The target is a bacterial FAS1-like dehydratase domain-containing protein.

Target sequence: MKRPQRYWEDVQVGEELPGFSLEINLRRVIQQVSGTQDWYPLHFDPQFARRAGHQDIFMNTGFLQAALVRVITDWMGDEGFLKKLYFEMRRQQRPGDVMTCKGRVVDKYVRDGQHLVECEVWAENEREGVTTPGRAWVVLPTREGT

Starting minibinder: GERRYRVVTDYGNGIIVELPDIDAPPAEVERIARRAAAEALRTPDVRPIAVEPSEDEAIYTFVNPRGRRVTITLRRS

Structure prediction before any mutation:
Amino acid sequence: MKRPQRYWEDVQVGEELPGFSLEINLRRVIQQVSGTQDWYPLHFDPQFARRAGHQDIFMNTGFLQAALVRVITDWMGDEGFLKKLYFEMRRQQRPGDVMTCKGRVVDKYVRDGQHLVECEVWAENEREGVTTPGRAWVVLPTREGT
Amino acid sequence: GERRYRVVTDYGNGIIVELPDIDAPPAEVERIARRAAAEALRTPDVRPIAVEPSEDEAIYTFVNPRGRRVTITLRRS
């Protein structure tokens, strides 16, 4: 079900975004490689990943980007605009993990005529803790205008 | 000797990704940048079209055959 439109006036600093969780399994590994065309073997060949010093294959940048974007888009509504997303790939999401993606409003202000909300947004799992810290800048409509 | 580098990919569309830090000799910096760019552009074996070296960072610009551009920065950390 689609979330209602968020308006800048109604956003409160400290507000938690709904977020989501999903299990990392082989189907999602195949989807990320096929959908991103990222065929570097670290993301699909366990023996290659192990020869490169990793314990297993891990999710690529495009998958993580899409997950963090979803945290924002599930919250902001159709008239919102994700202006900027920054994130760090500190630790890995691997097959068998449950990835939990979360967000929190950390600031709101008007800049260059845009009504902005800054959010922390991140992915975590039980094995590693926070794997993918990030920040998002979201433009929201106002109730009297856009 | 080896140096530690922060690797940052700027997709030019509002997405900026900081990749894991890597320890590498300075001679390997371009190879690291090319690998990051290949992943970002979904195109193997890319070459930079511009390089902007400085004392504490190197900025590489890559374009794939379809005209997509990324900037990879390796900054000493």
């Amino acid at each position: 079900m689609k979330r209602p439109q968020r308006y800048w006036e109604d956003v409160q600093v400290g507000e938690e975004l709904p977020g989501f969780s999903l299990e990392i399994n082989l189907r999602r590994v195949i989807q990320q490689v096929s959908g991103t065309q990222d065929w570097y073997p670290l993301h699909f060949d366990p023996q290659f990943a192990r020869r490169a010093g990793h314990q297993d294959i891990f999710m690529n940048t495009g998958f993580l980007q899409a997950a963090l974007v979803r945290v924002i888009t599930d919250w902001m509504g159709d008239e919102g605009f994700l202006k900027k997303l920054y994130f760090e790939m500190r630790r890995q999401q691997r097959p068998g993990d449950v990835m939990t993606c979360k967000g929190r409003v950390v600031d709101k202000y008007v800049r260059d005529g845009q009504h902005l909300v800054e959010c922390e947004v991140w992915a975590e799992n039980e094995r590693e803790g926070v794997t993918t810290p990030g920040r998002a800048w979201v433009v929201l409509p106002t109730r009297e205008g856009t | 000797g080896e140096r530690r580098y922060r690797v940052v990919t700027d997709y030019g569309n509002g997405i900026i990704v900081e990749l894991p830090d890597i320890d590498a000799p300075p001679a390997e910096v371009e190879r690291i940048a090319r690998r990051a760019a290949a992943e970002a552009l979904r195109t193997p074996d890319v070459r930079p079209i511009a390089v902007e070296p400085s004392e504490d960072e190197a900025i590489y610009t890559f374009v794939n055959p379809r005209g997509r551009r990324v900037t990879i920065t390796l900054r000493r950390s």

All structures and binding outcomes here are computed predictions, and none has been measured in an experiment.

## Variant 1: I16D, L19T, P20D, R42S

Mutating the binder with I16D, L19T, P20D and R42S renders it less sticky toward the target, as modelled. In the starting design, Ile16, on the binder's second strand, makes backbone hydrogen bonds with target Leu85 and Phe87 and rests against Tyr86. Binder loop residues Leu19 and Pro20 lie by target Met89, and Arg42 hydrogen-bonds to the target's Thr36 backbone. The variant cannot be placed reliably. Aspartate suits strands poorly, but no mutation is isolated here.

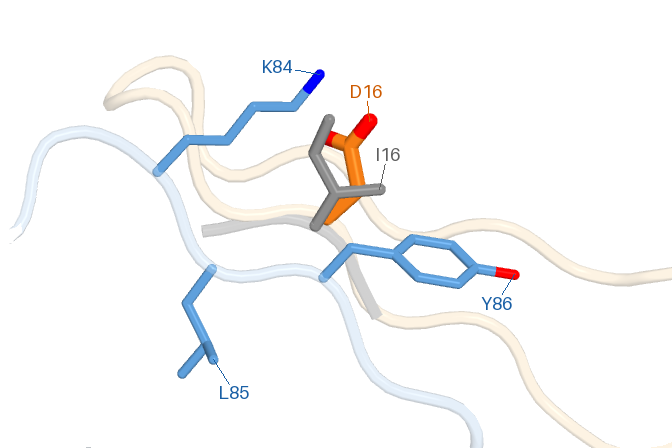
I16D near target Lys84, Leu85 and Tyr86, laid onto the earlier pose, with the old side chain gray, the new one orange and target residues blue. Dashes in these pictures mark polar contacts in a single prediction; only those that persist from model to model count as bonds in the text.

## Variant 2: I32F, R42G

The pair I32F and R42G is predicted to be favorable for binding. Position 32, in the binder's first helix, makes no lasting target contact with either side chain. Gly42 gives up the arginine's hydrogen bond and only grazes target Thr36 and Gln37. These contacts do not explain the gain. Both mutations enter the working design.

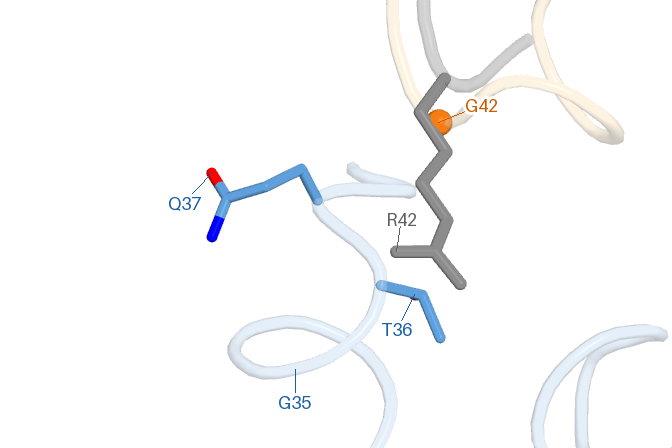
R42G beside target Gly35, Thr36 and Gln37.

## Variant 3: I16R

Given I16R, the variant is expected to fall far short of the working design in binding. Arg16 keeps the backbone hydrogen bonds to target Leu85 and Phe87 but loses isoleucine's contact with Tyr86. Backbone pairing alone seems insufficient: a branched hydrophobic side chain probably both steadies the strand and covers the aromatic ring. Ile16 stays.

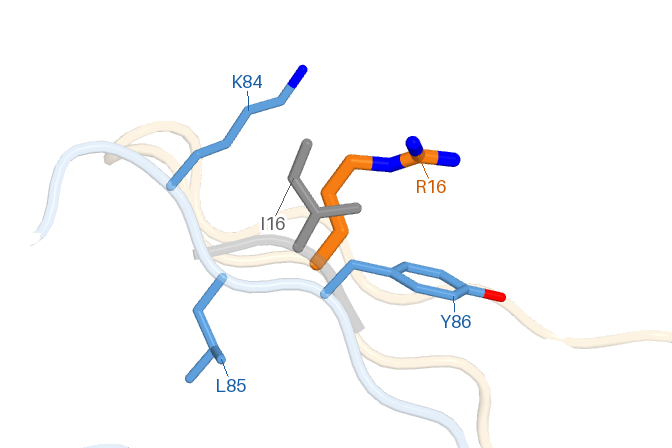
I16R beside target Lys84, Leu85 and Tyr86.

## Variant 4: R6V, Y11L

Consequence of R6V and Y11L: weakened binding in the prediction. Arg6, on the binder's first strand, had brushed target Tyr86, while loop residue Tyr11 had brushed Thr61 and Gln65. Neither shorter replacement keeps a stable contact, and the binder adopts a different pose. These light contacts may help orient it, so far as a double mutation can show. Neither is kept.

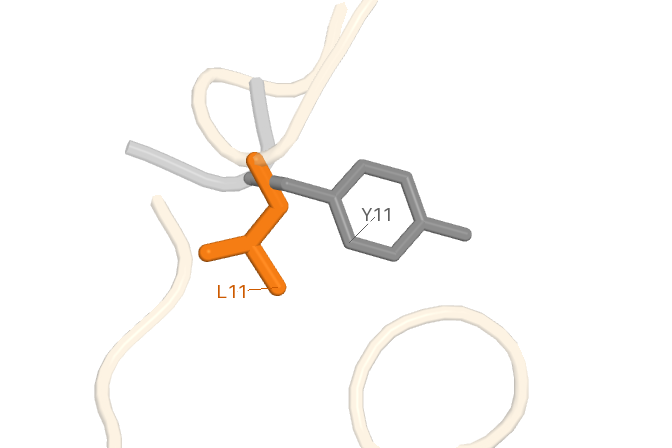
Y11L, with the old binder laid onto the new pose and no target residue close enough to draw.

## Variant 5: R6T, E18F, L19V, P20D

My guess from the modelling is that R6T, E18F, L19V and P20D greatly weaken binding. On the binder's second strand, Phe18 keeps the backbone bonds to target Phe87 and Met89 and lies against Tyr86, Glu88 and Arg90, but loses glutamate's hydrogen bond to Tyr86. Binder Thr6 and Val19 lose their predecessors' faint contacts, Asp20 still skims target Met89, and the binder moves. The cause cannot be narrowed further, and the set is dropped.

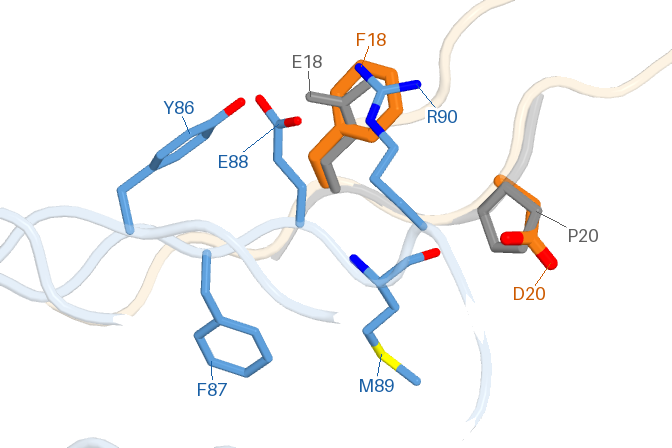
E18F and P20D with target Tyr86 through Arg90, the old binder laid onto the new pose.

## Variant 6: G14K

G14K renders the binder much less sticky in the prediction, leaving no dependable pose. Gly14 sits in the loop just before the binder's second strand and forms a backbone hydrogen bond with target Leu85. The site may need glycine's small size or its unusual backbone freedom. Gly14 stays.

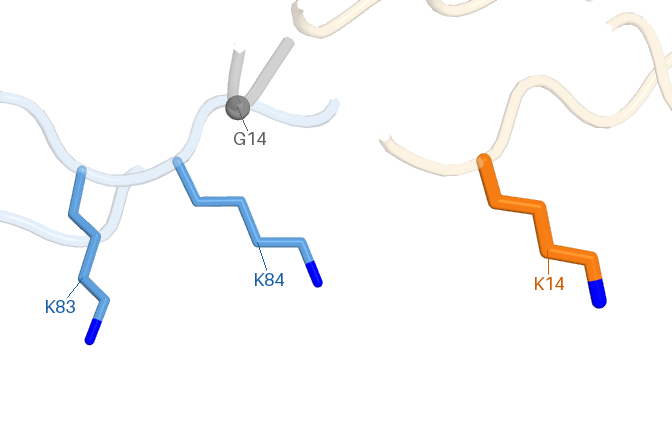
G14K near target Lys83 and Lys84, laid onto the earlier pose.

## Variant 7: G14Y, I15V, I16M, E39D

The combination of G14Y, I15V, I16M and E39D is computed to be highly unfavorable for binding. It alters the binder stretch that pairs with target Leu85 and Phe87, including Ile15, which had leaned on Gln65 and Leu85. It also shortens the binder's helix residue Glu39, which had hydrogen-bonded to target Thr61. No reliable complex emerges. Losing Gly14 could be enough, though the others may contribute, and none is kept.

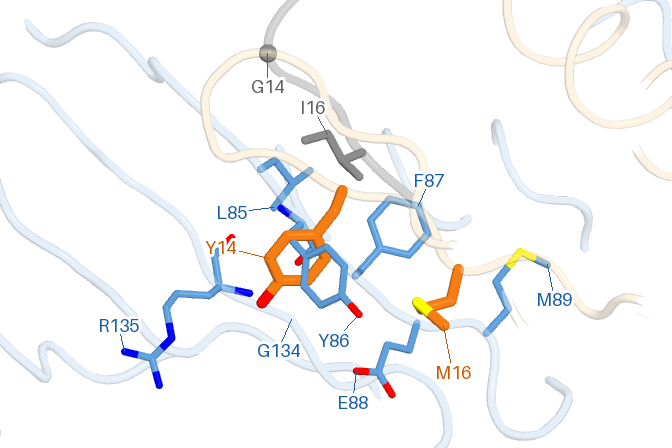
I16M and G14Y, laid onto the earlier pose, with target Leu85 through Met89, Gly134 and Arg135.

## Variant 8: G14Y, E18F

With G14Y and E18F, expected binding falls far below that of the working design. Binder positions 14 and 18 had held opposite ends of the pairing with target Leu85 through Met89, and the placement is now uncertain. Phe18 allowed a pose in variant 5, so suspicion falls mainly on replacing the glycine. Both are discarded.

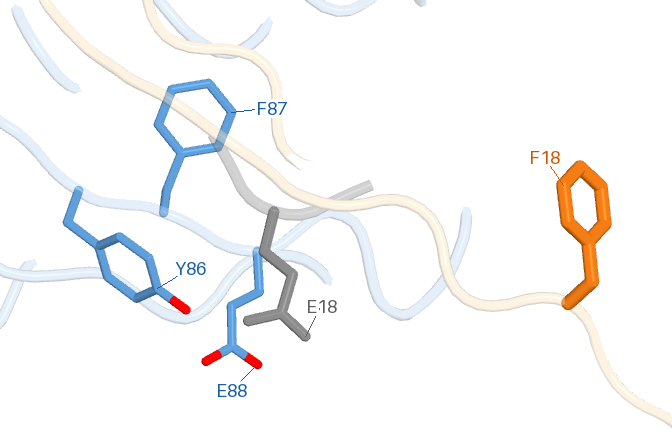
E18F near target Tyr86, Phe87 and Glu88, laid onto the earlier pose.

## Variant 9: I15W, E18W

Predicted consequence of I15W and E18W: weakened binding. Binder Trp15 reaches beyond target Gln65 and Leu85 to Val69, Leu82 and Lys84, and hydrogen-bonds to the Lys83 backbone. Trp18 keeps its backbone bonds and Glu88 contact but loses Tyr86. The binder shifts, and its Gly14 no longer bonds to target Leu85. The bulky rings may gain surface at the expense of strand pairing. Neither is kept.

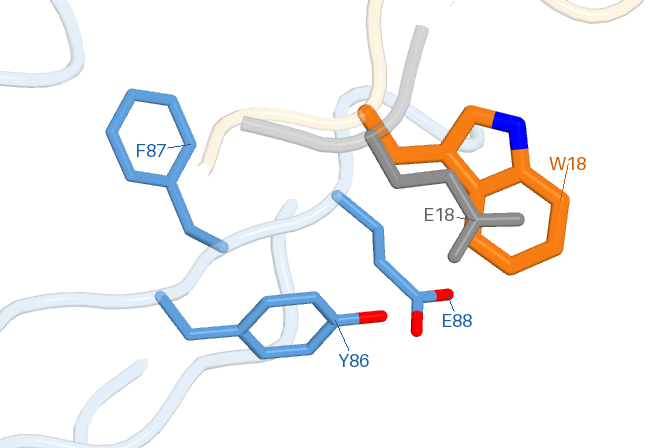
E18W beside target Tyr86, Phe87 and Glu88.

## Variant 10: E18R

My guess, on computed evidence, is that E18R greatly strengthens binding. Binder Glu18 had placed a negative charge next to target Glu88. Arg18 removes that pairing of like charges while retaining the backbone bonds and the contacts with Tyr86 and Glu88. No salt bridge appears, so the likely benefit is a better charge match from a side chain that still lies along Tyr86. This apparently outweighs losing the Tyr86 hydrogen bond and binder Val17's contact with target Met89. E18R joins the working design.

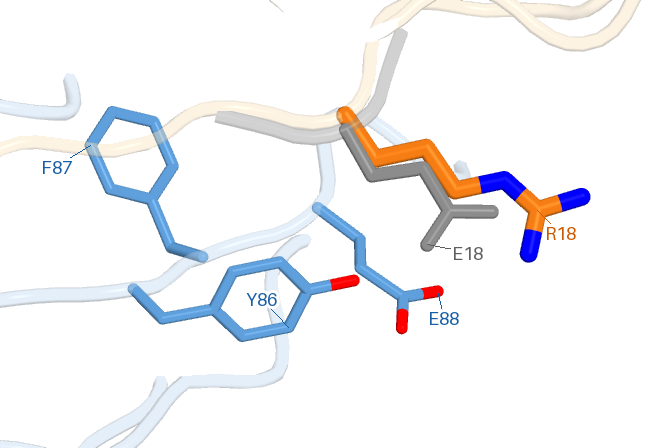
E18R beside target Tyr86, Phe87 and Glu88.

## Variant 11: Y11F

Y11F renders the modelled binder less sticky. Without the hydroxyl, this loop residue still grazes target Thr61 but no longer Gln65. Binder Ile15 and Val17 gain contacts with target Leu85 and Met89, respectively, yet binder Glu39 loses its hydrogen bond to Thr61. That indirect loss may account for the result. Tyr11 stays in the working design.

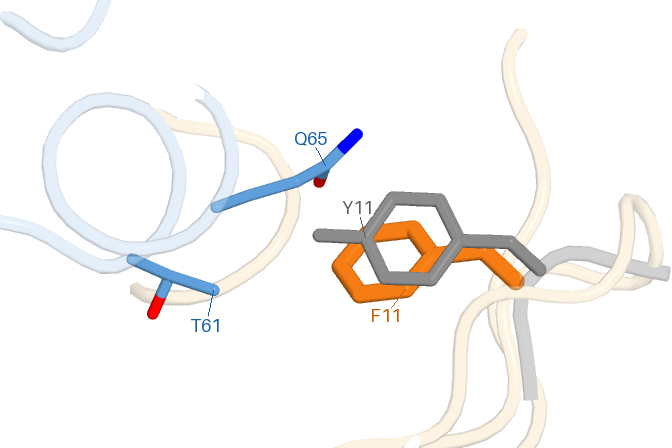
Y11F beside target Thr61 and Gln65.

## Variant 12: G14E

G14E is predicted to be very unfavorable for binding. The complex, in which Gly14 had bonded to the target's Leu85 backbone, is no longer modelled with confidence. Positive, aromatic and negative replacements have now all gone this way, pointing to size or backbone geometry rather than charge. The glycine remains.

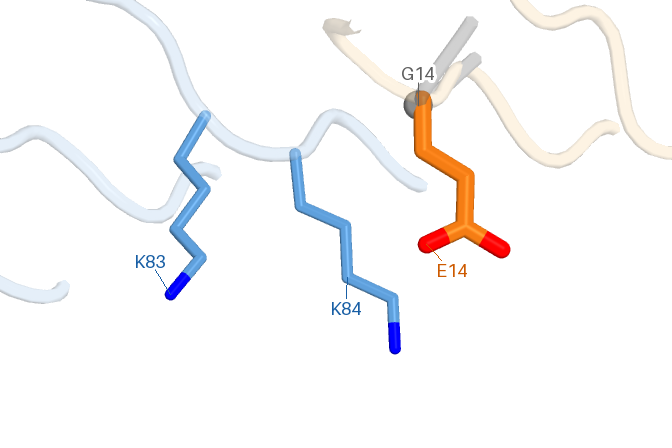
G14E near target Lys83 and Lys84, laid onto the earlier pose.

## Variant 13: R18M

Given R18M, the variant is expected to bind less well than the working design. Binder Met18 preserves the backbone bonds and touches target Glu88, and Val17 regains target Met89, but position 18 loses Tyr86. A long neutral chain does not substitute for arginine, suggesting that positive charge, the Tyr86 contact or both matter. Arg18 stays.

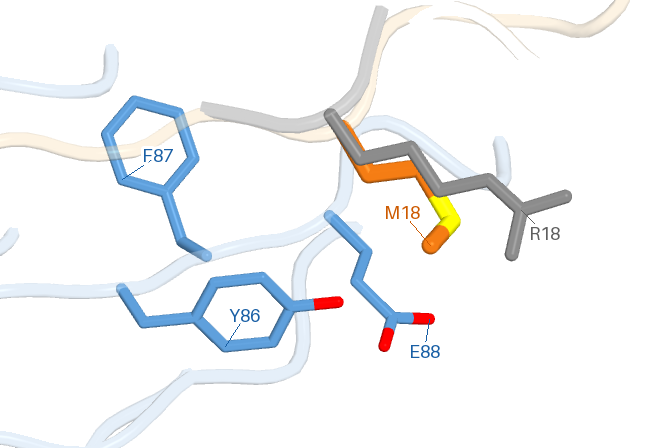
R18M beside target Tyr86, Phe87 and Glu88.

## Variant 14: Y11F, E39D

Consequence of Y11F and E39D, as computed: weakened binding. Binder Phe11 now sits against target Thr61, and Val17 meets Met89. Asp39 keeps the hydrogen bond to target Thr61 and adds one to His43, but like glutamate it lies near the negative Asp38. That lingering repulsion may limit the benefit, though the contacts do not clearly explain a decline. The pair is not adopted.

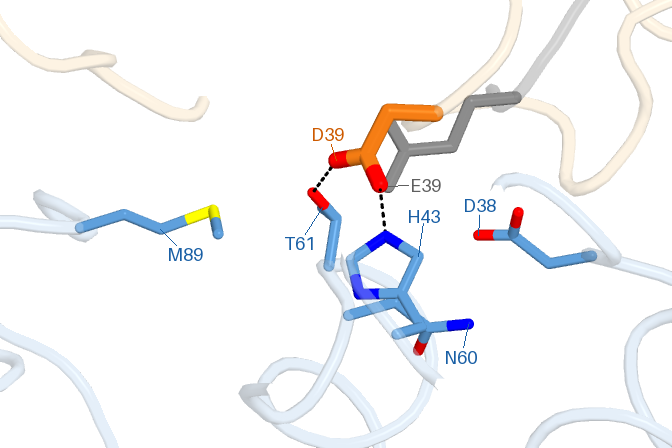
E39D among target Asp38, His43, Asn60, Thr61 and Met89.

## Variant 15: E2R, Y11I, P20R, E39A

From the prediction, my guess is that E2R, Y11I, P20R and E39A sharply weaken binding. Binder position 2 stays clear of the target, Ile11 only skims target Gln65, and Arg20 brushes Met89, Arg90 and Gln92. Ala39 removes the like charge near target Asp38 but also the hydrogen bond to Thr61. Losing that anchor is a plausible cause, unproven in this combination, and binder Ile15's added contact with target Leu85 does not compensate. None is kept.

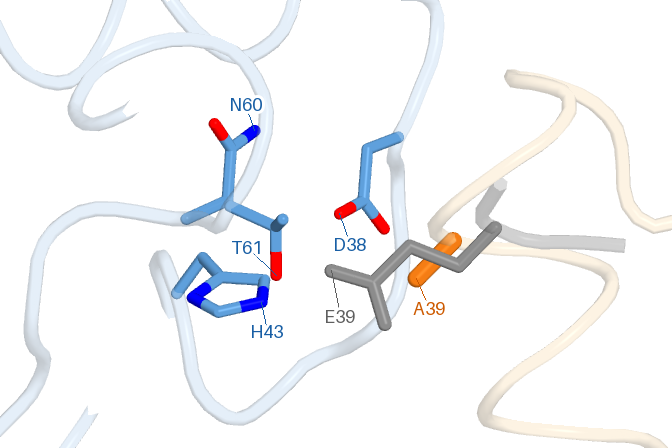
E39A near target Asp38, His43, Asn60 and Thr61.

## Variant 16: Y11F, V17A, R35M, E39D

Y11F, V17A, R35M and E39D together render the binder stickier in the model. The pose moves, and binder Asp39, no longer close to target Asp38, nestles among His43, Phe58, Asn60 and Thr61. It hydrogen-bonds to His43 and Thr61 and to the Asn60 and Thr61 backbone. In the same binder helix, Met35 trades arginine's hydrogen bond and contact with target Tyr40 for hydrophobic contact with Phe58.

Binder Ala17 keeps target Phe87 but releases Thr61, while Phe11 covers Thr61, Gly62 and Gln65. Comparison with variant 14 shows that adding V17A and R35M reverses the outcome, perhaps because smaller side chains let the helix settle differently. Their separate roles are unresolved. All four enter the working design.

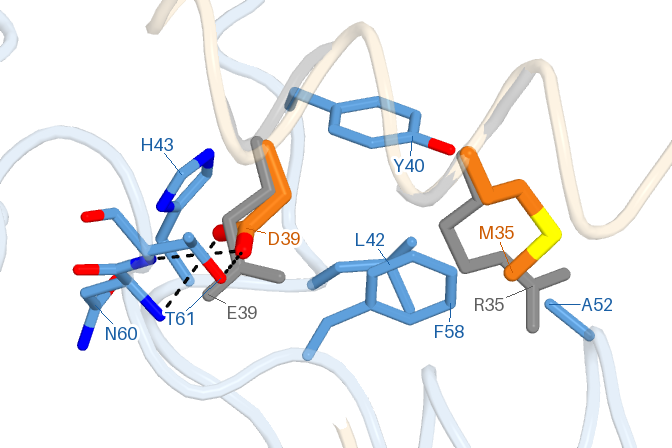
E39D and R35M with target Tyr40, Leu42, His43, Ala52, Phe58, Asn60 and Thr61, the old binder laid onto the new pose.

## Variant 17: E2R, R31K

The pair E2R and R31K is predicted to be roughly neutral for binding. Binder position 2 remains away from the target. In the helix, Lys31 loses arginine's glancing contacts with target Arg51, Ala52 and Gly53, which seem to contribute little. The working design is unchanged.

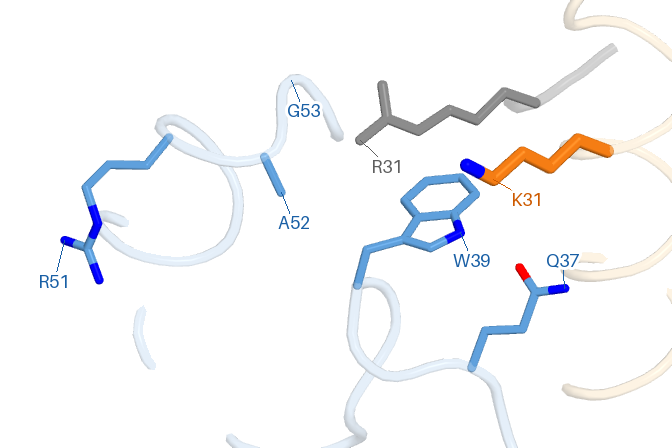
R31K near target Gln37, Trp39, Arg51, Ala52 and Gly53.

## Variant 18: L19F

Given L19F, expected binding falls short of the working design. Leu19, just past the binder's second strand, lies against target Met89. Phenylalanine also reaches Ile57 and Met59, but the binder shifts. The patch is hydrophobic, yet fitting the larger ring may disturb the rest of the interface. Leu19 stays.

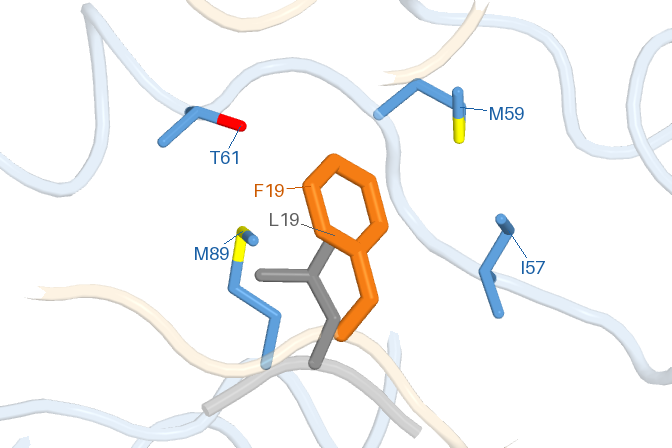
L19F among target Ile57, Met59, Thr61 and Met89.

## Variant 19: L19V, F32P, A36D, D39Q

Modelled consequence of L19V, F32P, A36D and D39Q: greatly weakened binding. Binder Gln39 loses the aspartate's hydrogen-bond network and touches target Thr36 instead. Asp36 bonds to target Thr61, but gives up alanine's contact with Phe58 and sits near the negative Asp38. Pro32, liable to distort the binder's helix, meets target Tyr40, while Val19 retains Met89. In the displaced pose, binder Arg18 gains a salt bridge to target Glu88 and Phe11 loses Gln65. Disruption of the helix contacts probably dominates, and the set is dropped.

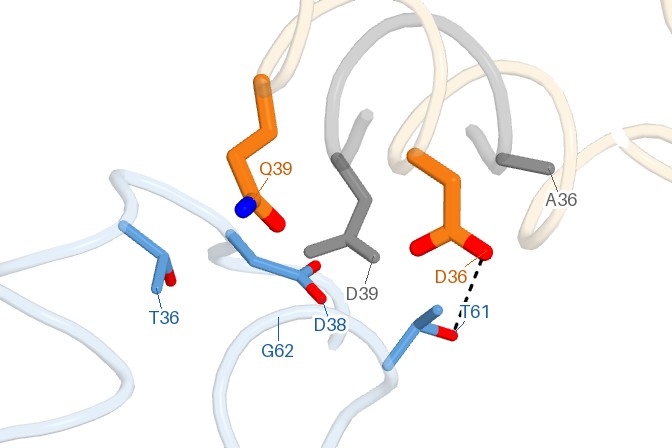
D39Q and A36D with target Thr36, Asp38, Thr61 and Gly62, the old binder laid onto the new pose.

## The final design and what the target wants

The best design is variant 16, carrying Y11F, V17A, E18R, I32F, R35M, E39D and R42G. Its interface is confidently modelled, and it is predicted to bind far better than the start.

Final sequence: GERRYRVVTDFGNGIIARLPDIDAPPAEVERFARMAAADALGTPDVRPIAVEPSEDEAIYTFVNPRGRRVTITLRRS

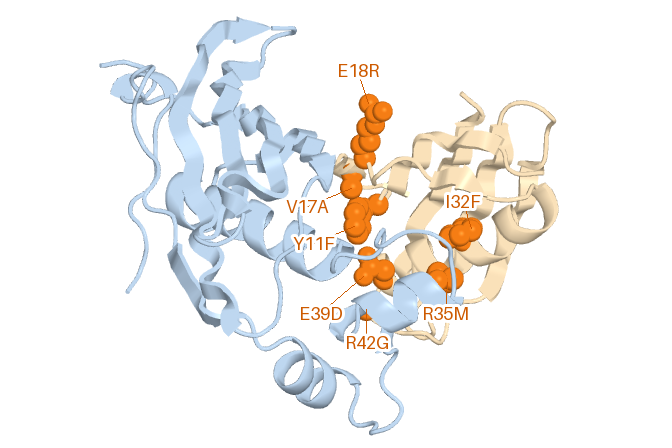
The whole final complex, with the target pale blue, the binder pale orange and side chains that differ from the start as orange spheres.

The predictions favor a binder strand that pairs with target Leu85, Phe87 and Met89 through the backbone of positions 14, 16 and 18. They favor glycine at 14, isoleucine at 15 against target Gln65 and Leu85, and isoleucine at 16 against Tyr86. Position 18 does best with arginine, long and positive, across target Tyr86 and Glu88. Leucine at 19 suits target Met89.

They also favor a helix that seats Asp39 against target His43, Asn60 and Thr61, with nonpolar Met35 and Ala36 on target Phe58. Binder Phe11 over target Thr61, Gly62 and Gln65, and a small Ala17 by Phe87, belong to this arrangement. The mutations at 11, 17, 35 and 39 are supported only as a group.

The predictions disfavor replacing binder Gly14, putting a charge at 16, placing acids beside target Glu88 or Asp38, and losing the hydrogen bonds at 39. Large rings at binder positions 15 and 19 add contacts, but those variants shift the pose and are predicted to bind more weakly.